The target was the bacillibactin transport regulator from Eubacteriales.

Target sequence: MQITPAYLSSLFKKCRDQNISNFITDVRIDAACQLLKNTALSLKIISTQVGYSNQYYFSACFKKKTGMTPSAYREQLS

Starting nanobody, numbered sequentially along its chain: QVQLQESGGGLVQPGGSLRLSCAASGSIFSISRMGWYRQAPGKQREQVATILSGGSTLYADSVKGRFTISRDNAKNTVYLQMNSLKPEDTAVYYCNALSRSGYYDDEDSWGQGTQVTVSS

Here is the predicted structure of the unmutated complex.
Amino acid sequence: MQITPAYLSSLFKKCRDQNISNFITDVRIDAACQLLKNTALSLKIISTQVGYSNQYYFSACFKKKTGMTPSAYREQLS
Amino acid sequence: QVQLQESGGGLVQPGGSLRLSCAASGSIFSISRMGWYRQAPGKQREQVATILSGGSTLYADSVKGRFTISRDNAKNTVYLQMNSLKPEDTAVYYCNALSRSGYYDDEDSWGQGTQVTVSS
């Protein structure tokens, strides 16, 4: 593929937008870890507080970012 | 694309200690997590320890209290201090990182593995 100015501009915008989205996700998951550690709030409440409208999507994102489910994370903290 | 280089494996007696290191290099915009998995012969690979970008850690029940994960963010390096080693800890230990380059979403990267053998 020949690299055009339009292609380069599109690629730059995509990279920036993905990095912002990934940063926000990292912040949300870090906040969820703190709530799981420090409170007895349900997963539904935690997911809403950290910015997810769907608890199951929250759990999938949490597992992707941490390697374990929110429930498993809370249990391993004793 | 991120490359992971493990070091620190070897042969150790039961009750002994080892420290594994894993350095990440290459095209790194950010690292969401780094950690260690292990695989013993004939077994499924399992998560051992993980450290998140915010500093939260998680451990497998079988290593809790004996292993400690830490990270040097300036060096993009993660360490696994393994104390009170048991024969059951014998495995190939793999470094794993979930990272982003500037052009792509999160991707998992894996090291080549380092052998840890605990026997008398």

All structures and outcomes here were predicted by computation and assessed at the binding interface, not measured.

## Trial 1: R100S and D106E

The R100S, D106E variant, built from the starting design, was predicted to bind far more strongly and became the current lead. The starting design had no reliable placement on the target. Now binder Glu106 rested against target Asn22 and formed a salt bridge with Lys65, despite the like charge of nearby Asp26, while binder Ser100 only grazed target Asn19 and Asn22. Glutamate's longer reach may have helped, but neither swap was tested alone.

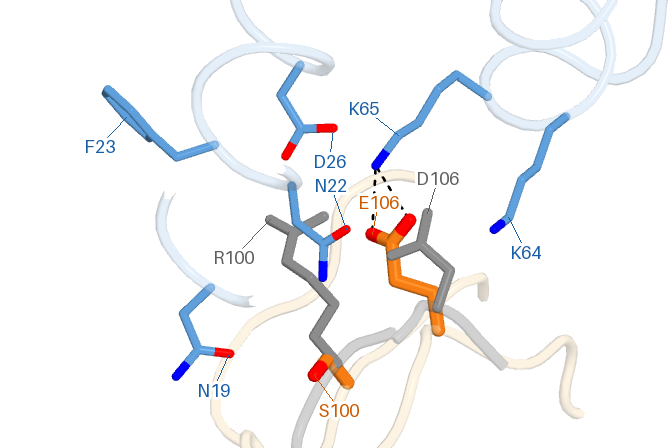
D106E and R100S near target Asn19, Asn22, Asp26 and Lys65, with old side chains gray, new ones orange and target residues blue. Dashes in these pictures mark polar contacts in a single prediction; the text counts only contacts that most of the models share.

## Trial 2: S32R

Against the current lead, S32R was predicted to make a far poorer binder. Binder Ser32 had sat against target Lys65, and with arginine the complex could not be modelled reliably. A bulky positive side chain probably fitted badly beside that lysine.

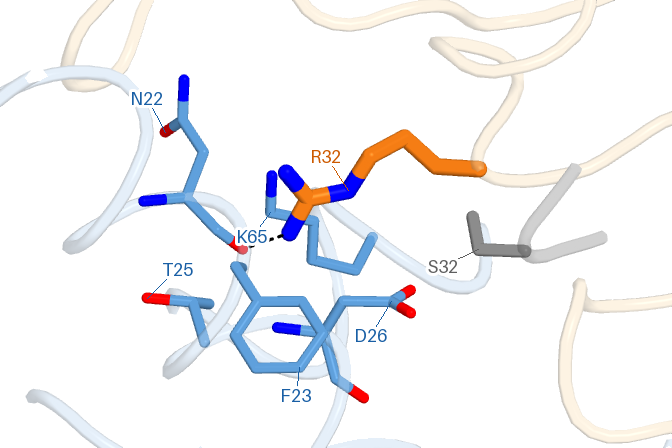
S32R near target Asn22, Asp26 and Lys65.

## Trial 3: T50F and Y103W

Versus the current lead, the T50F, Y103W variant was probably the stronger binder, and both swaps were kept. Binder Thr50 had only brushed target Thr66, whereas Phe50 packed against Thr66 and Tyr73. Binder Trp103, like the tyrosine before it, made little contact. Binder Leu58 gained packing against target Gln76 and Leu77, although some polar contacts from the CDR3 loop disappeared. Better packing along CDR2 plausibly helped, but the swaps were not separated.

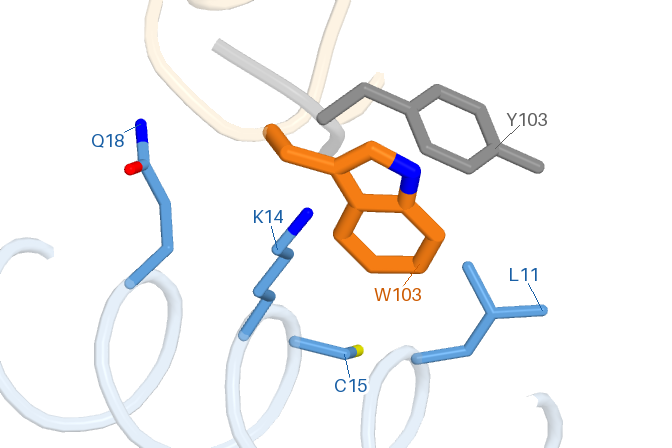
Y103W near target Cys15 and Gln18.

## Trial 4: R33H

Built from the current lead, the R33H variant was modelled as far weaker. Binder Arg33 had hydrogen-bonded to the backbone of target Lys64 and Lys65 and lain against Lys65 and Thr66. Histidine left no dependable binding arrangement, perhaps because it was too short to reach that backbone.

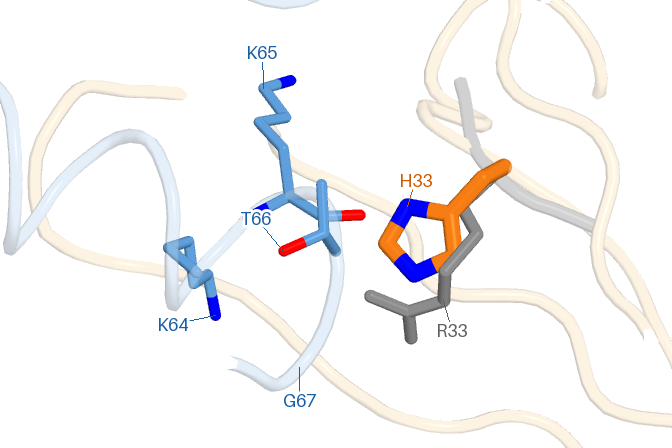
R33H laid onto the earlier design's pose, near target Lys64, Lys65 and Thr66.

## Trial 5: L98S and G102K

Against the current lead, L98S with G102K was predicted to give a much poorer binder. Binder Leu98 had packed against target Lys65, but serine held no consistent contact. Binder Lys102 added only faint contact with target Cys15 and Asn19. Losing leucine's nonpolar surface may have mattered, though either swap could have been responsible.

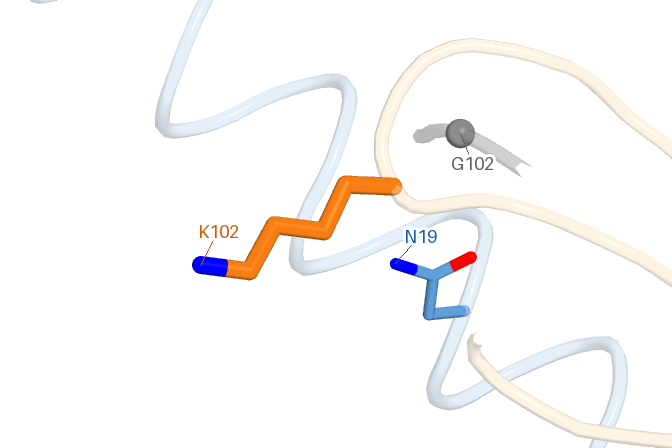
G102K near target Asn19, with the old binder laid onto the new pose.

## Trial 6: Y104Q

Versus the current lead, Y104Q was expected to bind more strongly, and it was carried forward. Binder Tyr104 had leaned on target Gln18, whereas Gln104 hydrogen-bonded to it through its own backbone. The backbones of binder Ser56 and Gly102 also gained bonds to target Asp30 and Asn19, respectively. The benefit may therefore have come from how the loops settled.

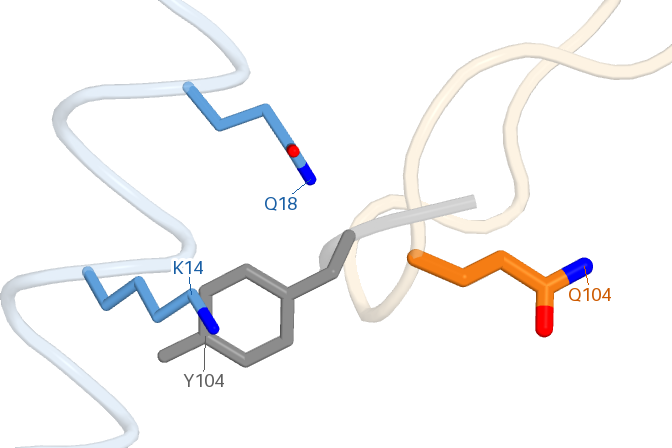
Y104Q near target Lys14 and Gln18.

## Trial 7: G54R and S56I

The G54R, S56I variant, made from the current lead, was computed to be the weaker binder. Binder Arg54 gained a salt bridge with target Asp30, but Ile56 lacked serine's hydrogen bonds to target Asp30 and Gln34. The backbone bonds from binder positions 54 to 56 to Asp30 also vanished. An attractive charge pair apparently could not replace that network.

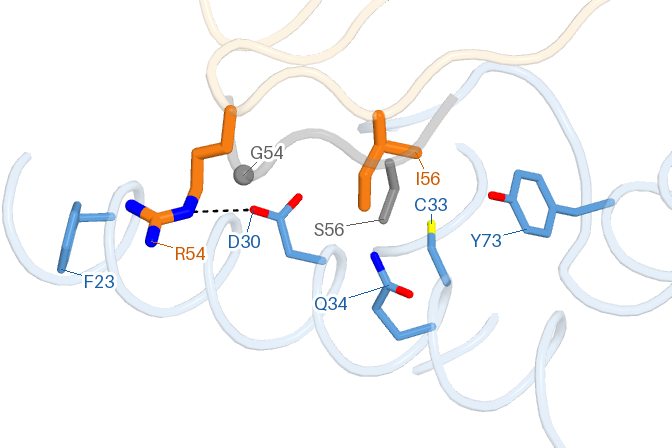
S56I and G54R near target Asp30, Cys33 and Gln34.

## Trial 8: L98F

Against the current lead, L98F was predicted to make a better binder, and it was kept. Binder Leu98 had contacted target Lys65, while Phe98 packed against target Lys64. Lysine has a long hydrocarbon stem beneath its charged tip, which may have suited the broad aromatic ring.

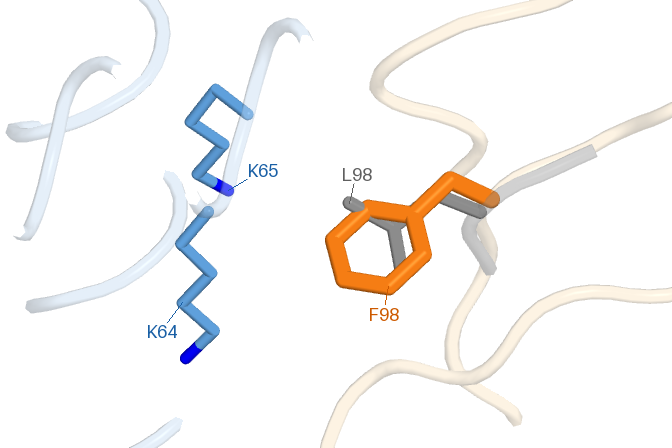
L98F near target Lys64 and Lys65.

## Trial 9: F98E and G102V

Versus the current lead, the F98E, G102V variant was expected to bind far more weakly. Binder Phe98 had covered target Lys64, and the Gly102 backbone had bonded to target Asn19. The variant had no trustworthy placement, even with an acid offered to the lysines. Lost packing or a less flexible loop could have been the cause.

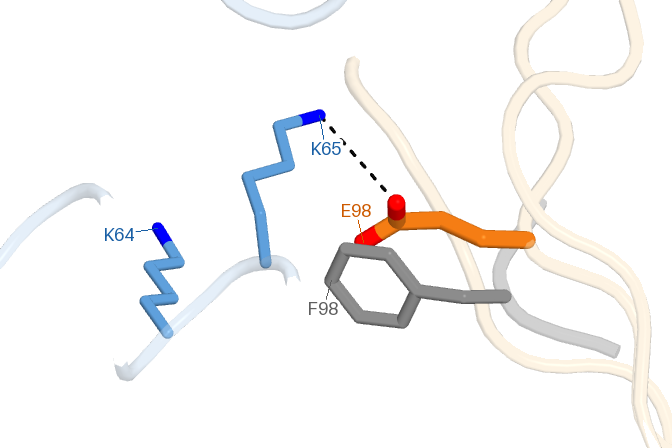
F98E near target Lys64 and Lys65.

## Trial 10: D105E

Built from the current lead, D105E was modelled as neither stronger nor weaker and was not kept. Binder Asp105 had touched target Gln18, hydrogen-bonded to Asn22 and formed a salt bridge with Lys64. Glutamate maintained none of these, but binder Ser32 gained hydrogen bonds to target Asp26 and Lys65, possibly compensating.

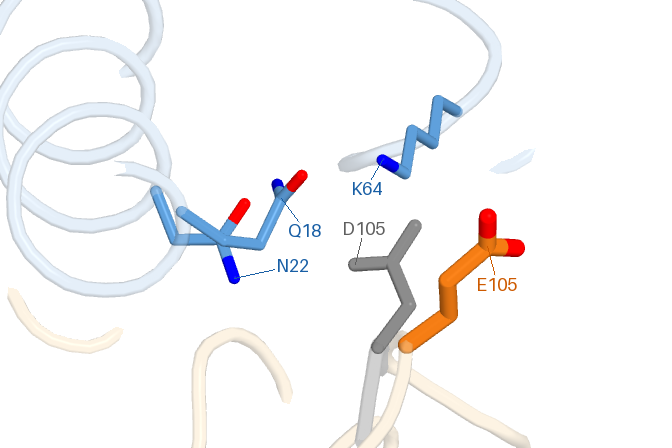
D105E near target Gln18, Asn22 and Lys64.

## Trial 11: G54D and F98T

Against the current lead, G54D with F98T was predicted to leave a far poorer binder. No reliable complex emerged. Binder Gly54 had bonded through its backbone to target Asp30, which would probably repel another aspartate, while F98T removed the ring from target Lys64. Either change might have sufficed.

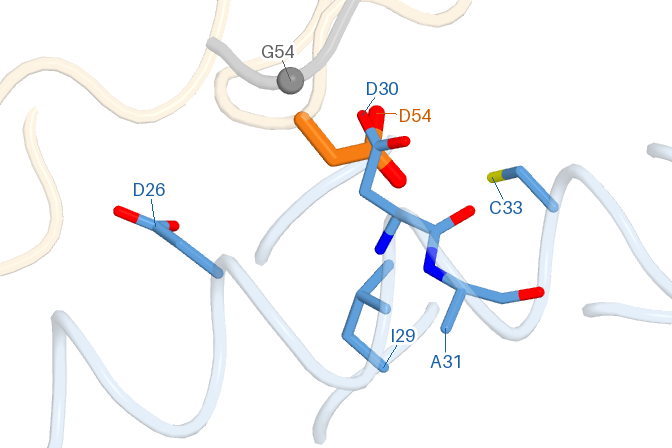
G54D laid onto the earlier design's pose, near target Asp26 and Asp30.

## Trial 12: F50L and Y59R

Versus the current lead, the F50L, Y59R variant was expected to be much weaker. Binder Leu50 only skimmed target Thr66 and lost phenylalanine's packing against Tyr73. Binder Arg59 lacked tyrosine's backbone bond to target Gln76, and neighboring CDR2 contacts also disappeared. Together, the swaps seemed to loosen this whole stretch.

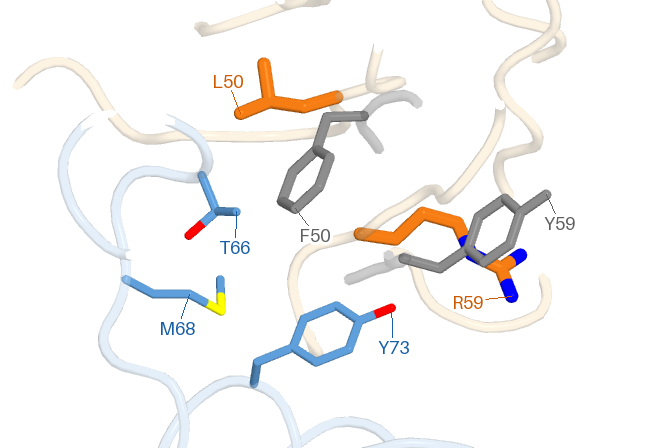
F50L and Y59R near target Thr66, Met68 and Tyr73.

## Trial 13: L52G and L58E

The L52G, L58E variant, derived from the current lead, was computed to bind far more weakly. Binder Leu52 had rested on target Thr66, and Leu58 among target Met68, Tyr73, Gln76 and Leu77. Removing one leucine's side chain and putting a charge into the other's largely nonpolar patch may explain why no clear placement remained.

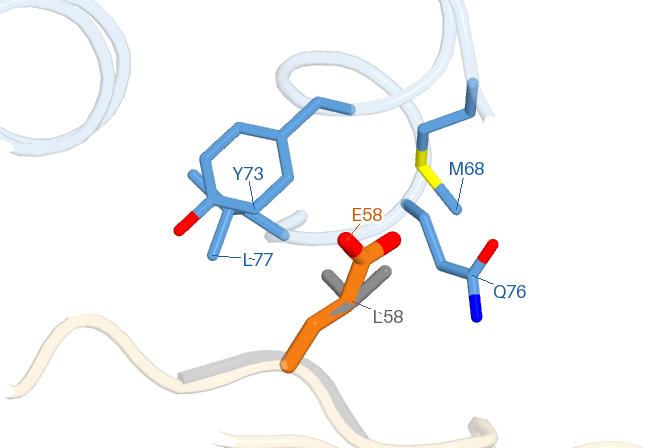
L58E laid onto the earlier design's pose, near target Met68, Tyr73, Gln76 and Leu77.

## Trial 14: F98R

Against the current lead, F98R was predicted to make a much poorer binder. Binder Arg98 kept the packing against target Lys64, bonded to its backbone and also touched Lys65. However, binder Asp105 and Glu106 lost contacts with target Asn22. Positive charge beside the lysines, together with this CDR3 disturbance, probably outweighed the additions.

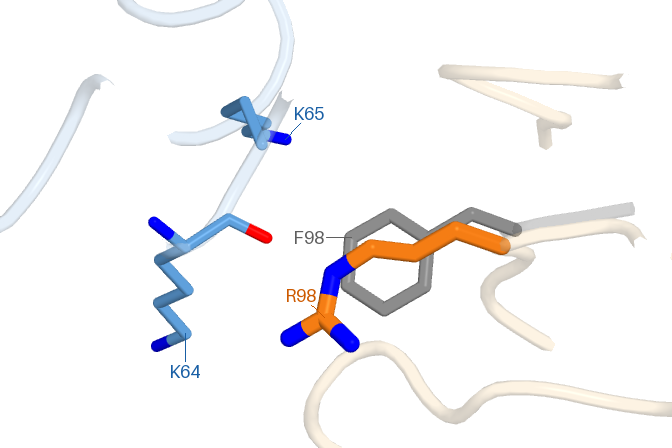
F98R near target Lys64 and Lys65.

## Trial 15: G102Y

Versus the current lead, G102Y was expected to bind about equally well, so glycine stayed. Binder Tyr102 preserved the backbone bond to target Asn19, packed against Phe12 and Cys15, and bonded to the Phe12 backbone. Binder Asp105 lost its salt bridge with target Lys64, but the contacts did not clearly explain the tie.

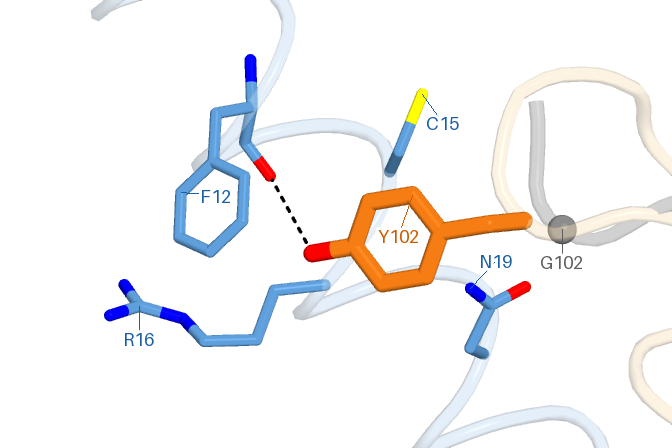
G102Y near target Phe12, Cys15 and Asn19.

## Trial 16: L52F

Built from the current lead, the L52F variant was modelled as far weaker. Binder Leu52 had fitted against target Thr66, whereas phenylalanine left the binder without a convincing position. Both side chains are nonpolar, so size or shape was the likely problem.

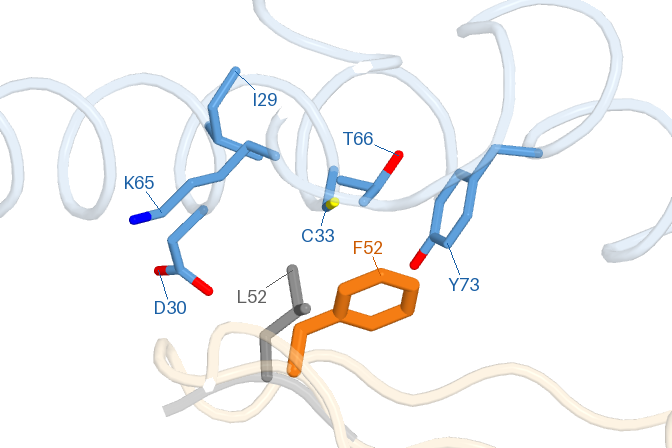
L52F near target Ile29, Asp30, Thr66 and Tyr73.

## Trial 17: G54S

Against the current lead, G54S was predicted to give a far poorer binder. Binder Ser54 touched and hydrogen-bonded to target Asp30, but the backbone bonds to it from binder positions 54 to 56 were lost, as in the Arg54 variant. Glycine probably permitted a turn that residues with side chains adopt poorly.

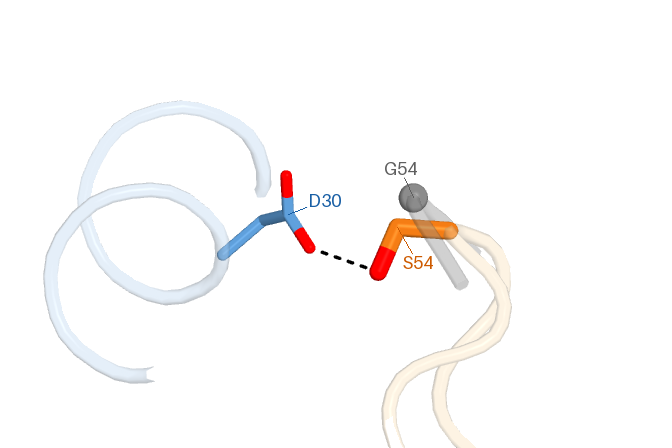
G54S near target Asp30.

## Trial 18: D105S

Versus the current lead, D105S was expected to be an equally good binder and was not adopted. Binder Ser105 only brushed target Gln18, giving up aspartate's bonds to target Asn22 and Lys64. Binder Ser32 again bonded to target Asp26 and Lys65, suggesting that the aspartate's contacts were replaceable.

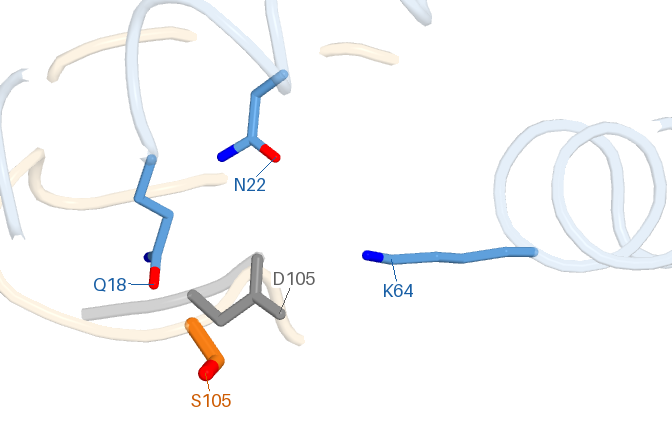
D105S near target Gln18, Asn22 and Lys64.

## The final design

The best design carried T50F, L98F, R100S, Y103W, Y104Q and D106E. It had a confidently modelled interface and was predicted to bind far better than the start.

Final sequence: QVQLQESGGGLVQPGGSLRLSCAASGSIFSISRMGWYRQAPGKQREQVAFILSGGSTLYADSVKGRFTISRDNAKNTVYLQMNSLKPEDTAVYYCNAFSSSGWQDEEDSWGQGTQVTVSS

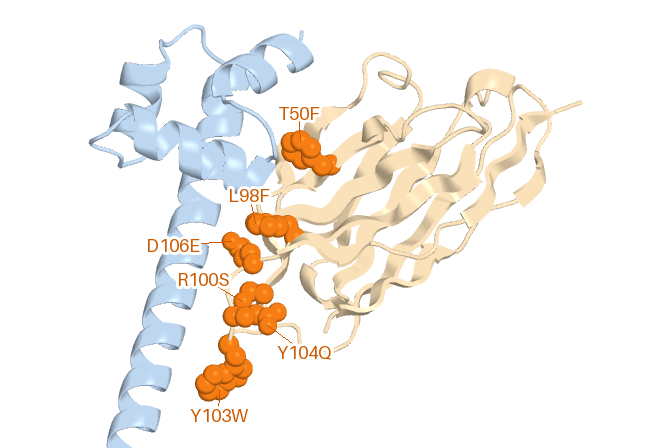
The whole final complex, with the target pale blue, the binder pale orange and side chains that differ from the start as orange spheres.

The predictions favored a closely fitted CDR2. That meant nonpolar binder residues Phe50, Leu52 and Leu58 against the target surface around Thr66, Met68, Tyr73 and Leu77, and a compact Gly54, Gly55, Ser56 turn hydrogen-bonding to target Asp30. Around target Lys64 and Lys65, they favored a small Ser32, a long Arg33 reaching the backbone and an aromatic Phe98. They also favored Gln104 by target Gln18, and acidic Glu106 by the lysines, though it was tested only with Ser100. Binder position 105 tolerated glutamate or serine, and 102 tolerated tyrosine.

The predictions disfavored arginine at binder positions 32 or 98, histidine at 33, phenylalanine at 52 and replacing the glycine at 54. Paired swaps also argued, less directly, against shrinking the nonpolar side chains at 50, 52 and 98 or putting an acid at 58.